# Designing a minibinder against an archaeal KH domain protein

The surface our binder covers is a stretch of helices, strands and loops where hydrophobic side chains lie among many lysines. It belongs to a KH domain-containing protein from Archaea, and the sequence here may be just one domain of it.

The target: MNTKVVFDINVLNIMKTFDNVTHAKLKDCIVEEEKIIFIVSENELSKAIGKNASNVKRLAEILKKKIKIVEFSSDTLKLIKNFIHPLKADNIYEENGIVVLESADSKVKGLLIGRAAQNLRKLEEYIRRYVDVKEIKVV

Our starting minibinder has 83 residues, with three helices and a long loop between the first two: MNKEEIMEEYGKMVVDFILEAAEKEDGPGLFSGGYNPTVLEYVIEEELDKNPNMTKEEALEFIKKKFDEHAKFIKKIDEERKQ

In silico complex, binder last:
């Protein structure tokens, strides 16, 4: 079996499933081994989630993966804020293509960075799908 | 009831959950797919809006119950995926 062909068909089916279940406007879909991140258009978050999270629960049951819903924003700092939710930075700003997340809480900083900066590198990877950021730092 | 105060308590529970899950190699705070705190927060806020006369104690009990239900659901999804 050709892994490339199966992967492409699987991604298309995932996007179709999202549309059938939620009818929310989807901007992007990031498919990983254990989870799927659905990036929805602005103001589509409520529709994507459904009452009592019914749509998210249904997607997880059908797709057999953990589901994360992120609302898209054309404002880079807002998009990053949406990606890190429910973690909250005390301040988020950009200087010379570098985005800085400030947090006085060492637990929150540790979670934003992750083991071996894994979470921080993932965040950079996701954001670079939409915006050319040089680096994201946590201070 | 003070919704802001209640959502602050929810936030503390979420941080503790993410810390616990991080021990399991899955960077859950940012990118844990199965548990989606945005989803649970939305469900909780919707219920609080529907029931403005809910006491603080009732609201916190509702939150704890929903957190536990969601955690069980995610564990089920993880187990089914690994089979």
């Amino acid at each position: 079996m050709n892994t490339k062909v199966v992967f492409d068909i699987n991604v298309l089916n995932i996007m179709k499933t999202f549309d059938n279940v939620t009818h929310a406007k989807l901007k992007d879909c990031i498919v990983e081994e254990e989870k799927i991140i659905f990036i929805v258009s602005e103001n589509e978050l409520s529709k994507a989630i459904g009452k009592n999270a019914s749509n998210v629960k249904r997607l997880a049951e059908i797709l057999k993966k953990k589901i994360k819903i992120v609302e898209f924003s054309s404002d880079t700092l807002k998009l990053i804020k949406n990606f890190i939710h429910p973690l909250k930075a005390d301040n988020i700003y950009e200087e010379n293509g570098i985005v800085v997340l400030e947090s006085a809480d060492s637990k929150v900083k540790g979670l934003l960075i992750g083991r071996a900066a894994q979470n921080l590198r993932k965040l950079e990877e996701y954001i670079r799908r939409y915006v050319d950021v040089k680096e994201i730092k946590v201070v | 009831m003070n919704k802001e105060e209640i959502m602050e308590e929810y936030g503390k529970m979420v941080v503790d959950f993410i810390l616990e899950a991080a021990e399991k190699e899955d960077g859950p705070g940012l990118f844990s797919g199965g548990y989606n705190p945005t989803v649970l927060e939305y469900v909780i806020e919707e219920e609080l809006d529907k029931n403005p006369n809910m006491t603080k104690e009732e609201a916190l009990e509702f939150i704890k119950k929903k957190f536990d239900e969601h955690a069980k659901f995610i564990k089920k999804i993880d187990e089914e995926r690994k089979q």

Every structure we look at is a model, and every verdict on binding is calculated from the modeled interface, not measured. We compare each variant with the baseline, the best design up to that point.

## 1. Position 32

We begin with glutamate in place of Ser32, a binder loop residue that brushes the target's Lys35 and Lys66. The mutation is predicted to be neutral, so the baseline stays. The glutamate only grazes target Lys35 and Gln118, and a charge without a steady partner probably adds little.

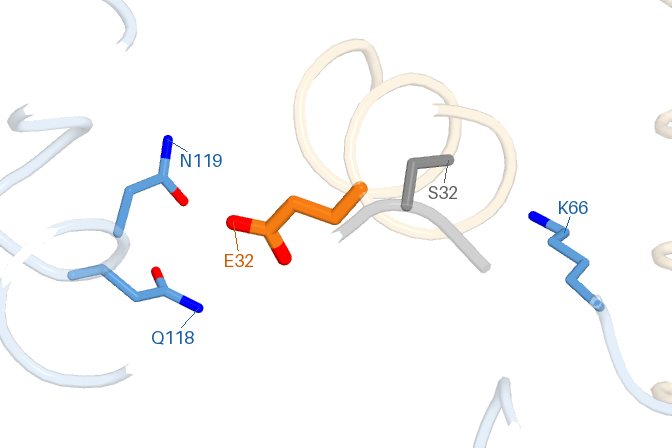
Glutamate (orange) in place of Ser32 (gray), with target Lys66, Gln118 and Asn119 in blue. Each close-up shows one of several predicted models, with close polar atoms joined by dashes; the text counts only contacts that most of the models share.

## 2. Position 46

Next comes aspartate in place of Glu46, which reaches from the binder's second helix to skim target Lys51 and Asn52. Affinity is expected to stay about the same, and we keep the glutamate. The shorter acid has no steady target contact, but there was apparently little to lose.

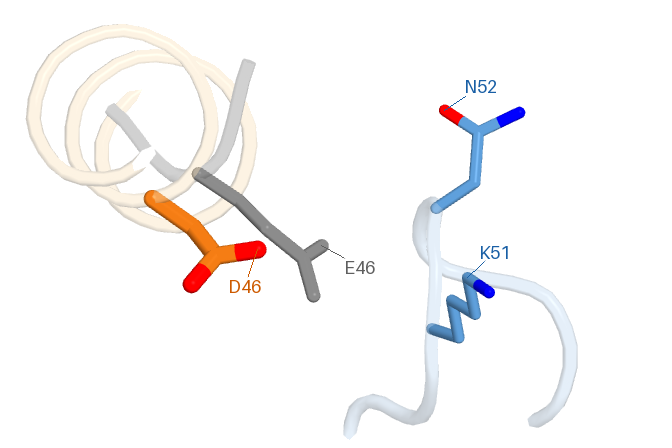
Aspartate in place of Glu46, with target Lys51 and Asn52.

## 3. Positions 32 and 81

This variant pairs glutamate in place of Ser32 with methionine in place of Arg81. The serine lightly touches target Lys35 and Lys66; the arginine, on the third helix, packs against target Glu34 and forms a salt bridge with it.

Together they are predicted to be neutral, and neither is kept. The new glutamate lands near a like charge, the target's own Glu32. Methionine rests against target Glu34, Lys64 and Lys65, which may make up for the missing bridge.

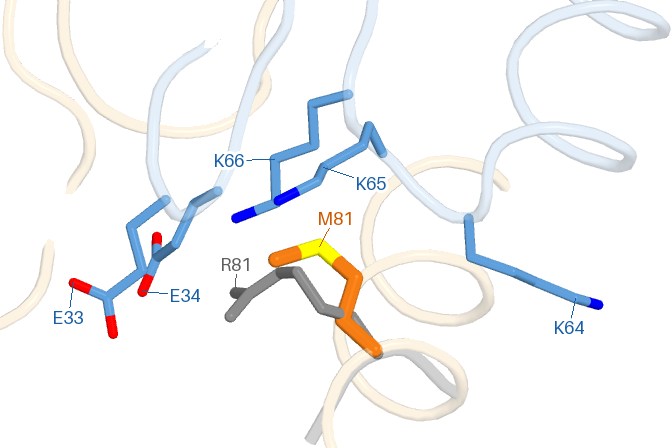
Methionine in place of Arg81, with target Glu33, Glu34, Lys64, Lys65 and Lys66.

## 4. Position 78

Now take phenylalanine in place of Asp78, a third-helix residue that forms a salt bridge with target Lys66. This is predicted to diminish binding, so aspartate stays. The complex cannot be modeled with confidence, leaving no contacts to read. Plausibly, an uncharged ring is a poor substitute for an acid facing lysine.

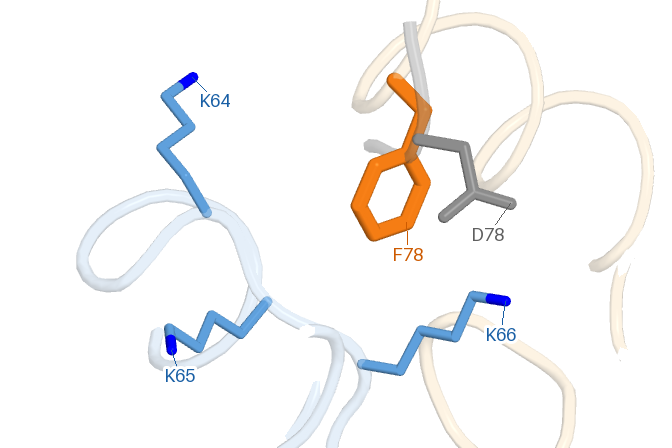
Phenylalanine in place of Asp78, with target Lys64, Lys65 and Lys66.

## 5. Position 73

On the same helix we try tyrosine in place of Phe73, whose ring lies against target Lys57, Ala60 and Glu61. The result is a large predicted loss, and we discard it. Again the pose is uncertain, so we can only suspect that the site does not accommodate the added hydroxyl.

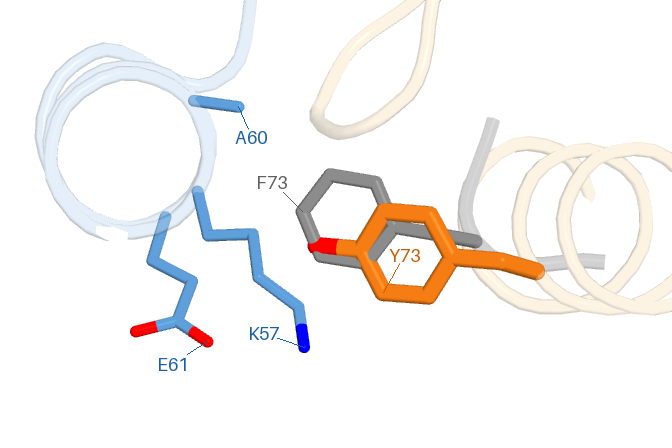
Tyrosine in place of Phe73, with target Lys57, Ala60 and Glu61.

## 6. Position 25

Back in the binder's loop, we put methionine in place of Glu25, which just reaches target Arg115. No real change in binding is predicted, and the baseline holds. Methionine makes the same glancing contact, suggesting a peripheral position.

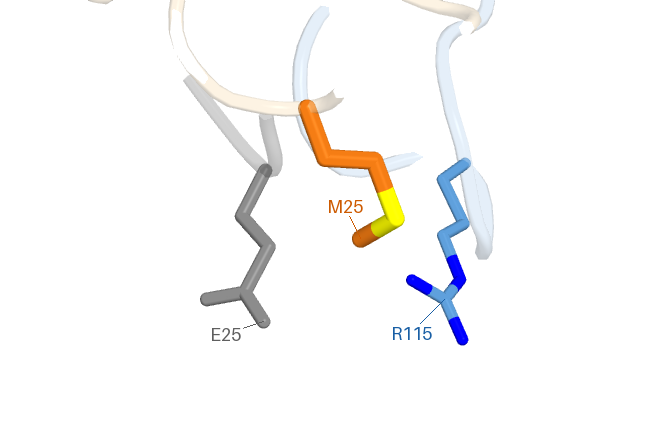
Methionine in place of Glu25, with target Arg115 and the old binder overlaid on the new pose.

## 7. Position 36

Consider aspartate in place of Asn36, a loop residue in faint contact with target Ile67, Lys68 and Ile69. The mutation is expected to enhance affinity, and it enters the baseline.

Aspartate forms a salt bridge with target Lys68. It has nearly the shape of asparagine, so the well-placed charge is the likely reason. Elsewhere, binder Val15 picks up target Val108, while binder Arg81 loses its bridge to target Glu34 and binder Ala22 its backbone hydrogen bond to target Arg115.

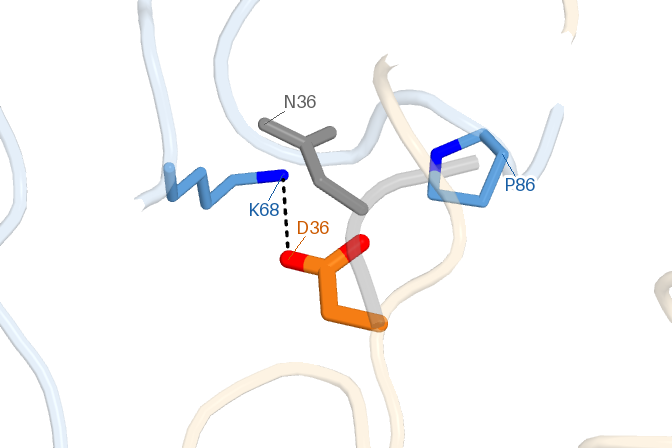
Aspartate in place of Asn36, with target Lys68 and Pro86 and the old binder overlaid on the new pose.

## 8. Position 81

Here we have asparagine in place of Arg81, which still leans on target Glu34. It is predicted to be deleterious, and arginine remains. Asparagine scarcely reaches target Glu33, Glu34 and Lys64. Since methionine was tolerated in its paired variant, length may matter more here than charge.

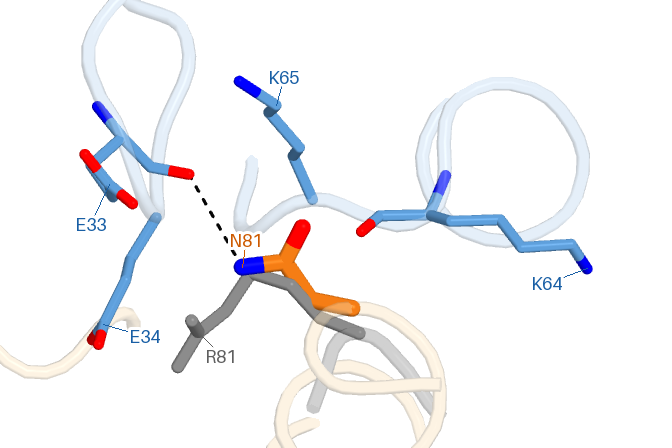
Asparagine in place of Arg81, with target Glu33, Glu34, Lys64 and Lys65.

## 9. Positions 1 and 38

Two mutations arrive together: asparagine in place of Met1 and serine in place of Thr38. The methionine has no steady target contact. The threonine, at the start of the second helix, hydrogen-bonds to target Lys68 and packs against target His85.

The pair is predicted to boost binding greatly, and both go forward. Asn1 also makes no steady contact, while Ser38 nestles against target His85 and Pro86, and binder Glu46 gains a hydrogen bond to the backbone of target Asn52. Dropping a methyl group may let the helix seat better, but we cannot divide the credit between the mutations.

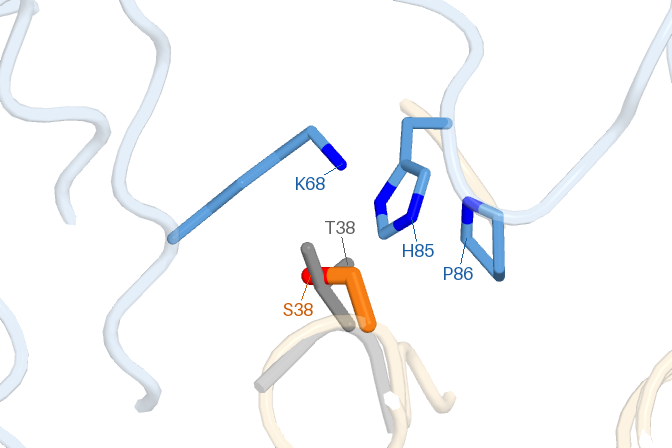
Serine in place of Thr38, with target Lys68, His85 and Pro86.

## 10. Position 73

What about tryptophan in place of Phe73, the ring against target Lys57, Ala60 and Glu61? We get a large predicted loss and keep phenylalanine. Tryptophan retains target Lys57 and Ala60 but loses Glu61. Taken with tyrosine, this suggests a site particular about ring shape.

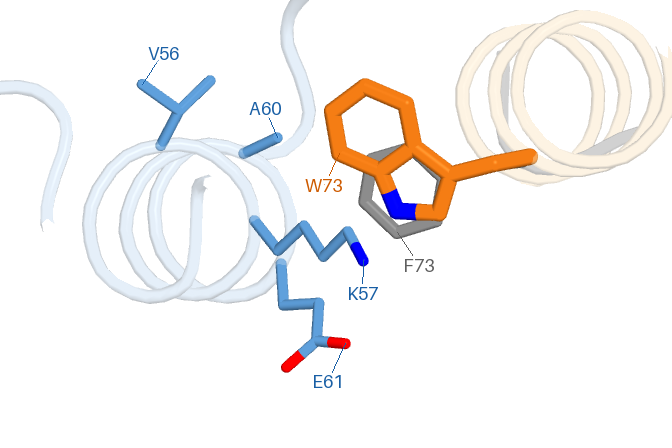
Tryptophan in place of Phe73, with target Val56, Lys57, Ala60 and Glu61.

## 11. Positions 26 and 74

This variant carries alanine in place of Asp26, a loop residue with no steady target contact, and tyrosine in place of Ile74, which packs from the third helix against target Lys66.

The combination is predicted to be neutral and is set aside. Ala26 stays clear of the target. Tyr74 touches target Ala60 and Lys66 and hydrogen-bonds to the backbone of target Ile67, so added contacts need not bring a predicted gain.

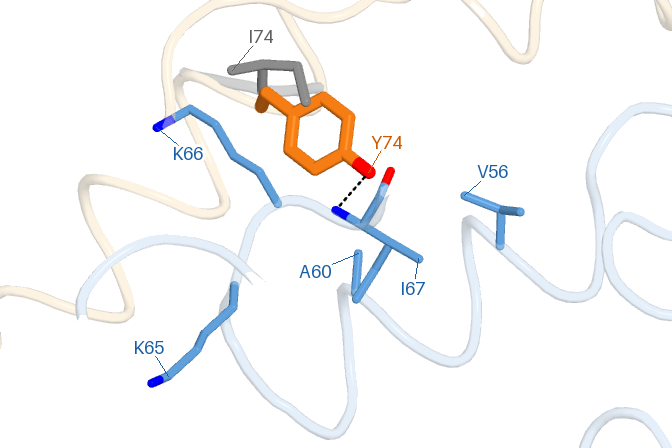
Tyrosine in place of Ile74, with target Val56, Ala60, Lys65, Lys66 and Ile67.

## 12. Position 15

On the first helix we try glutamine in place of Val15, which rests on target Lys107. This is expected to reduce affinity sharply, so valine stays.

Glutamine only brushes target Val108. Binder Asp16 loses its salt bridge to target Lys107, and binder Phe31 comes away from target Phe83 and Leu123. A longer, polar side chain probably unsettles this largely hydrophobic patch.

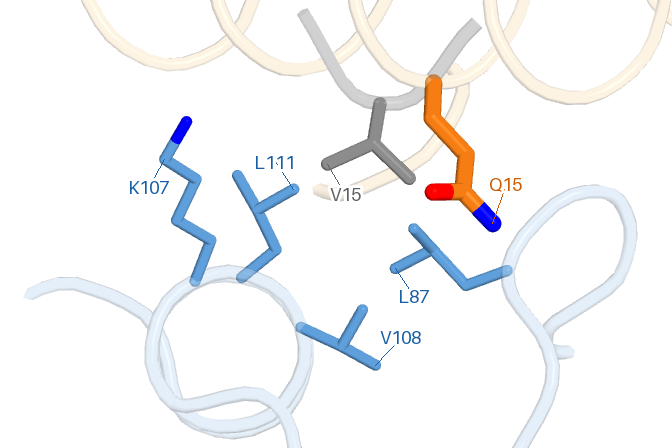
Glutamine in place of Val15, with target Leu87, Lys107, Val108 and Leu111.

## 13. Position 43

Next is serine in place of Val43, which sits on the second helix against target Asn52 and Ala53. The mutation is predicted to be strongly deleterious and is dropped. Serine hardly touches either residue, and binder Ser38 and Glu41 lose their packing on target His85. Valine's nonpolar bulk seems to help seat the helix.

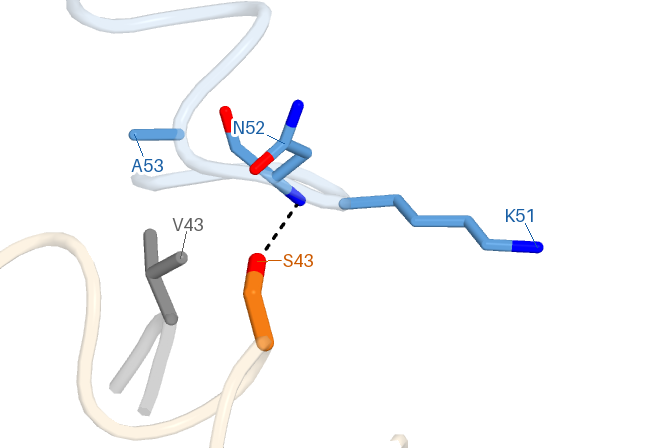
Serine in place of Val43, with target Lys51, Asn52 and Ala53.

## 14. Position 38

We turn to aspartate in place of Ser38, which lies against target His85 and Pro86. Binding is predicted to diminish greatly, and serine remains.

Aspartate makes a salt bridge with target Lys68 and both hydrogen-bonds and packs with target His85, though it loses Pro86. These contacts do not explain the outcome. Perhaps partly burying a charge so near binder Asp36 costs more than it returns.

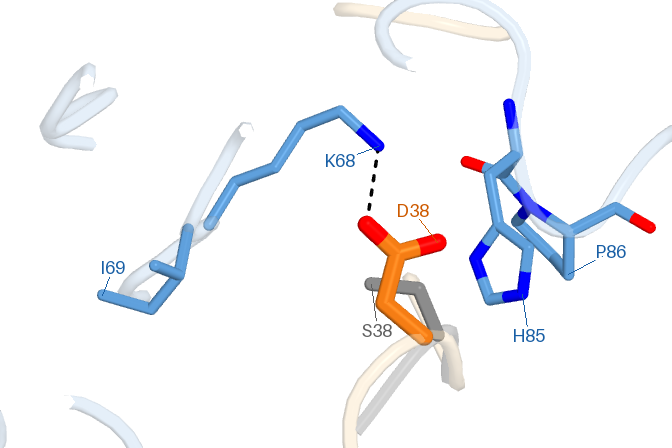
Aspartate in place of Ser38, with target Lys68, Ile69, His85 and Pro86.

## 15. Position 29

In the loop we put glutamine in place of Gly29, which lightly touches target Asn119. That gives a predicted loss, so we retain glycine. Glutamine finds no steady partner, and binder Glu46 loses its hydrogen bond to target Asn52. The loop may need glycine's backbone freedom.

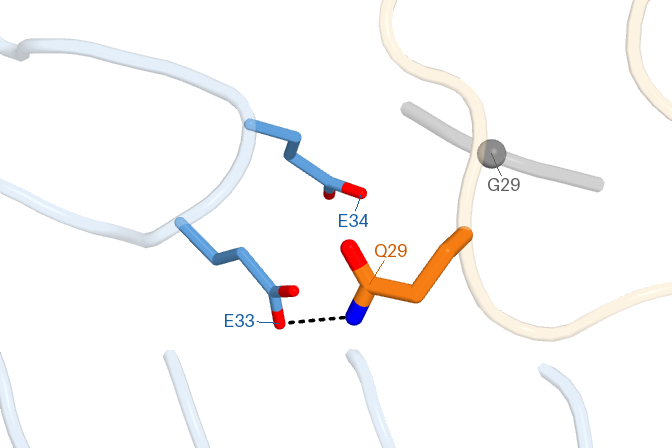
Glutamine in place of Gly29, with target Glu33 and Glu34 and the old binder overlaid on the new pose.

## 16. Position 74

Now we try glutamate in place of Ile74, the residue packed against target Lys66. It is predicted to be beneficial, and this variant becomes the baseline.

Glutamate keeps that packing, binder Asp78 also settles against the same lysine, and binder Asp36 adds a salt bridge to target Lys35. Glu74 forms no bridge itself, but its charge probably suits these basic surroundings better than isoleucine or tyrosine does.

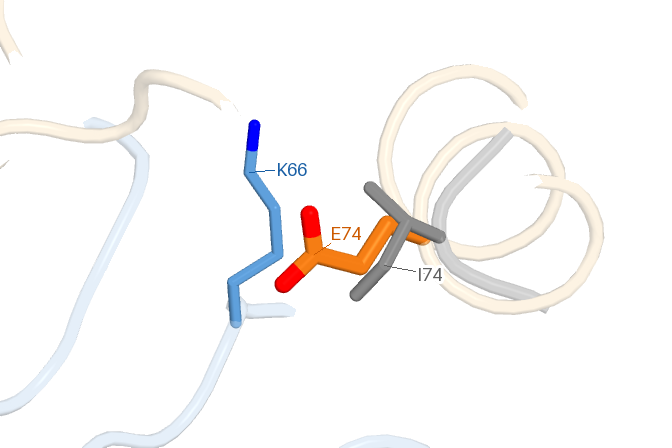
Glutamate in place of Ile74, with target Lys66.

## 17. Position 34

Take alanine in place of Gly34, a loop residue that skims target Lys35 and Lys66. Affinity is expected to be much reduced, and glycine stays.

Binder Ala34 and Asp36 now form backbone hydrogen bonds with target Ile67. However, binder Leu30 loses its backbone bond to target Lys35, and binder Phe31 leaves target Asn119 and Lys122. A single methyl group apparently reshapes the loop.

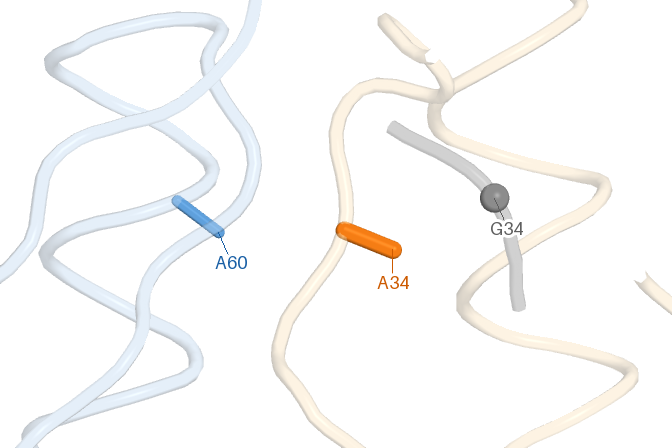
Alanine in place of Gly34, with target Ala60.

## 18. Positions 23 and 73

Here we combine aspartate in place of Glu23, which grazes target Arg115 from the first helix, with isoleucine in place of Phe73, the ring on target Lys57, Ala60 and Glu61.

The predicted loss is large, and neither mutation is kept. Asp23 has no steady contact, Ile73 holds only target Lys57, and binder Ile77 and Asp78 lose some packing. Removing the ring is the likelier cause, though this variant does not isolate it.

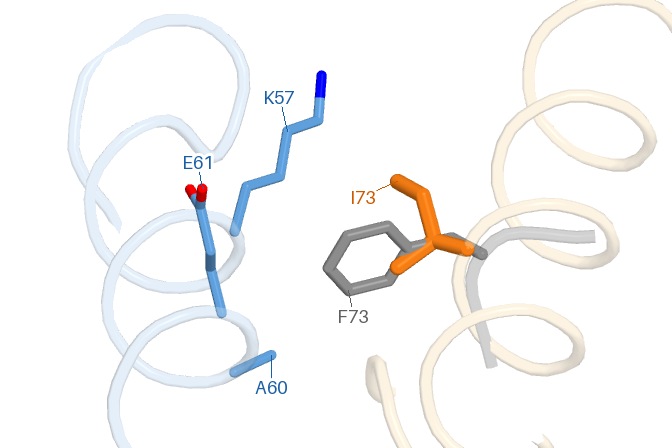
Isoleucine in place of Phe73, with target Lys57, Ala60 and Glu61.

## 19. Position 38

We now put alanine in place of Ser38, beside target His85 and Pro86. This is predicted to diminish binding severely, so the baseline stands.

Alanine touches the same residues, yet binder Leu30 and Phe31 lose contacts with target Lys35, Asn119 and Lys122. Considering threonine, aspartate and alanine together, the position seems to prefer a small, uncharged side chain with a hydroxyl, perhaps to steady the start of the helix.

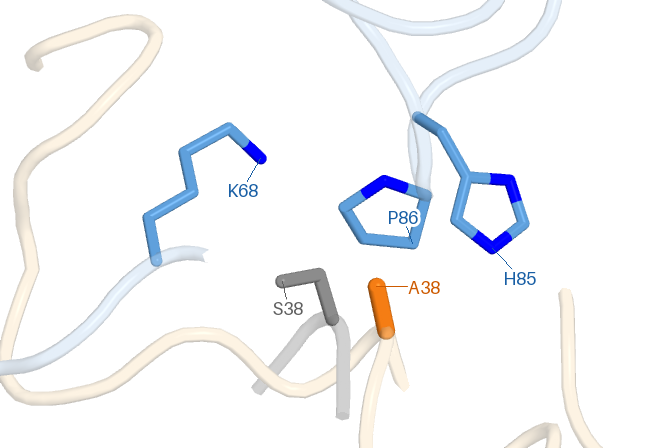
Alanine in place of Ser38, with target Lys68, His85 and Pro86.

## What this target wants

The best design is variant 16, which carries Asn1, Asp36, Ser38 and Glu74. Its interface is modeled with confidence, and it is predicted to bind far better than the starting design.

Its sequence: NNKEEIMEEYGKMVVDFILEAAEKEDGPGLFSGGYDPSVLEYVIEEELDKNPNMTKEEALEFIKKKFDEHAKFEKKIDEERKQ

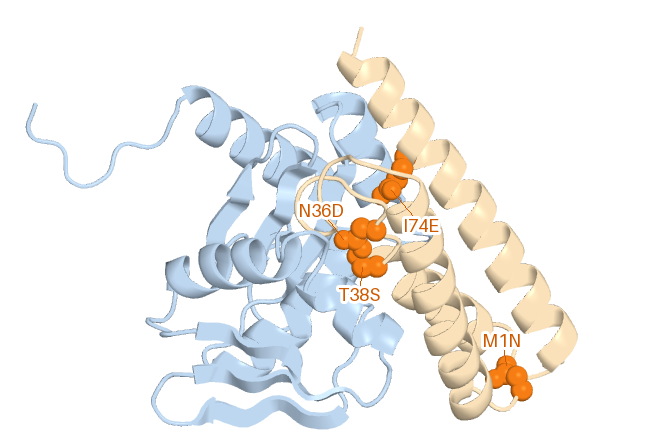
The final complex, with the target in pale blue, the binder in pale orange and the mutated side chains as orange spheres.

The predictions favor closely fitted nonpolar side chains on each binder helix: Val15 against target Lys107 and Val108, Val43 against target Asn52 and Ala53, and Phe73 against target Lys57, Ala60 and Glu61. Binder Leu19, Phe31, Val39, Tyr42 and Ile77 also carry the modeled interface, though none was varied.

They also favor acids facing the target's lysines, with binder Asp36 at Lys35 and Lys68, and binder Glu74 and Asp78 at Lys66. Binder position 38 does best with serine against target His85 and Pro86, and position 81 seems to need a long side chain to reach target Glu34.

The predictions argue against polar replacements for the binder's valines at 15 and 43, other rings at 73, an aromatic at 78, aspartate or alanine at 38, and side chains in place of the loop glycines at 29 and 34. Even a new salt bridge can come with a predicted loss, so judge each mutation by the whole interface.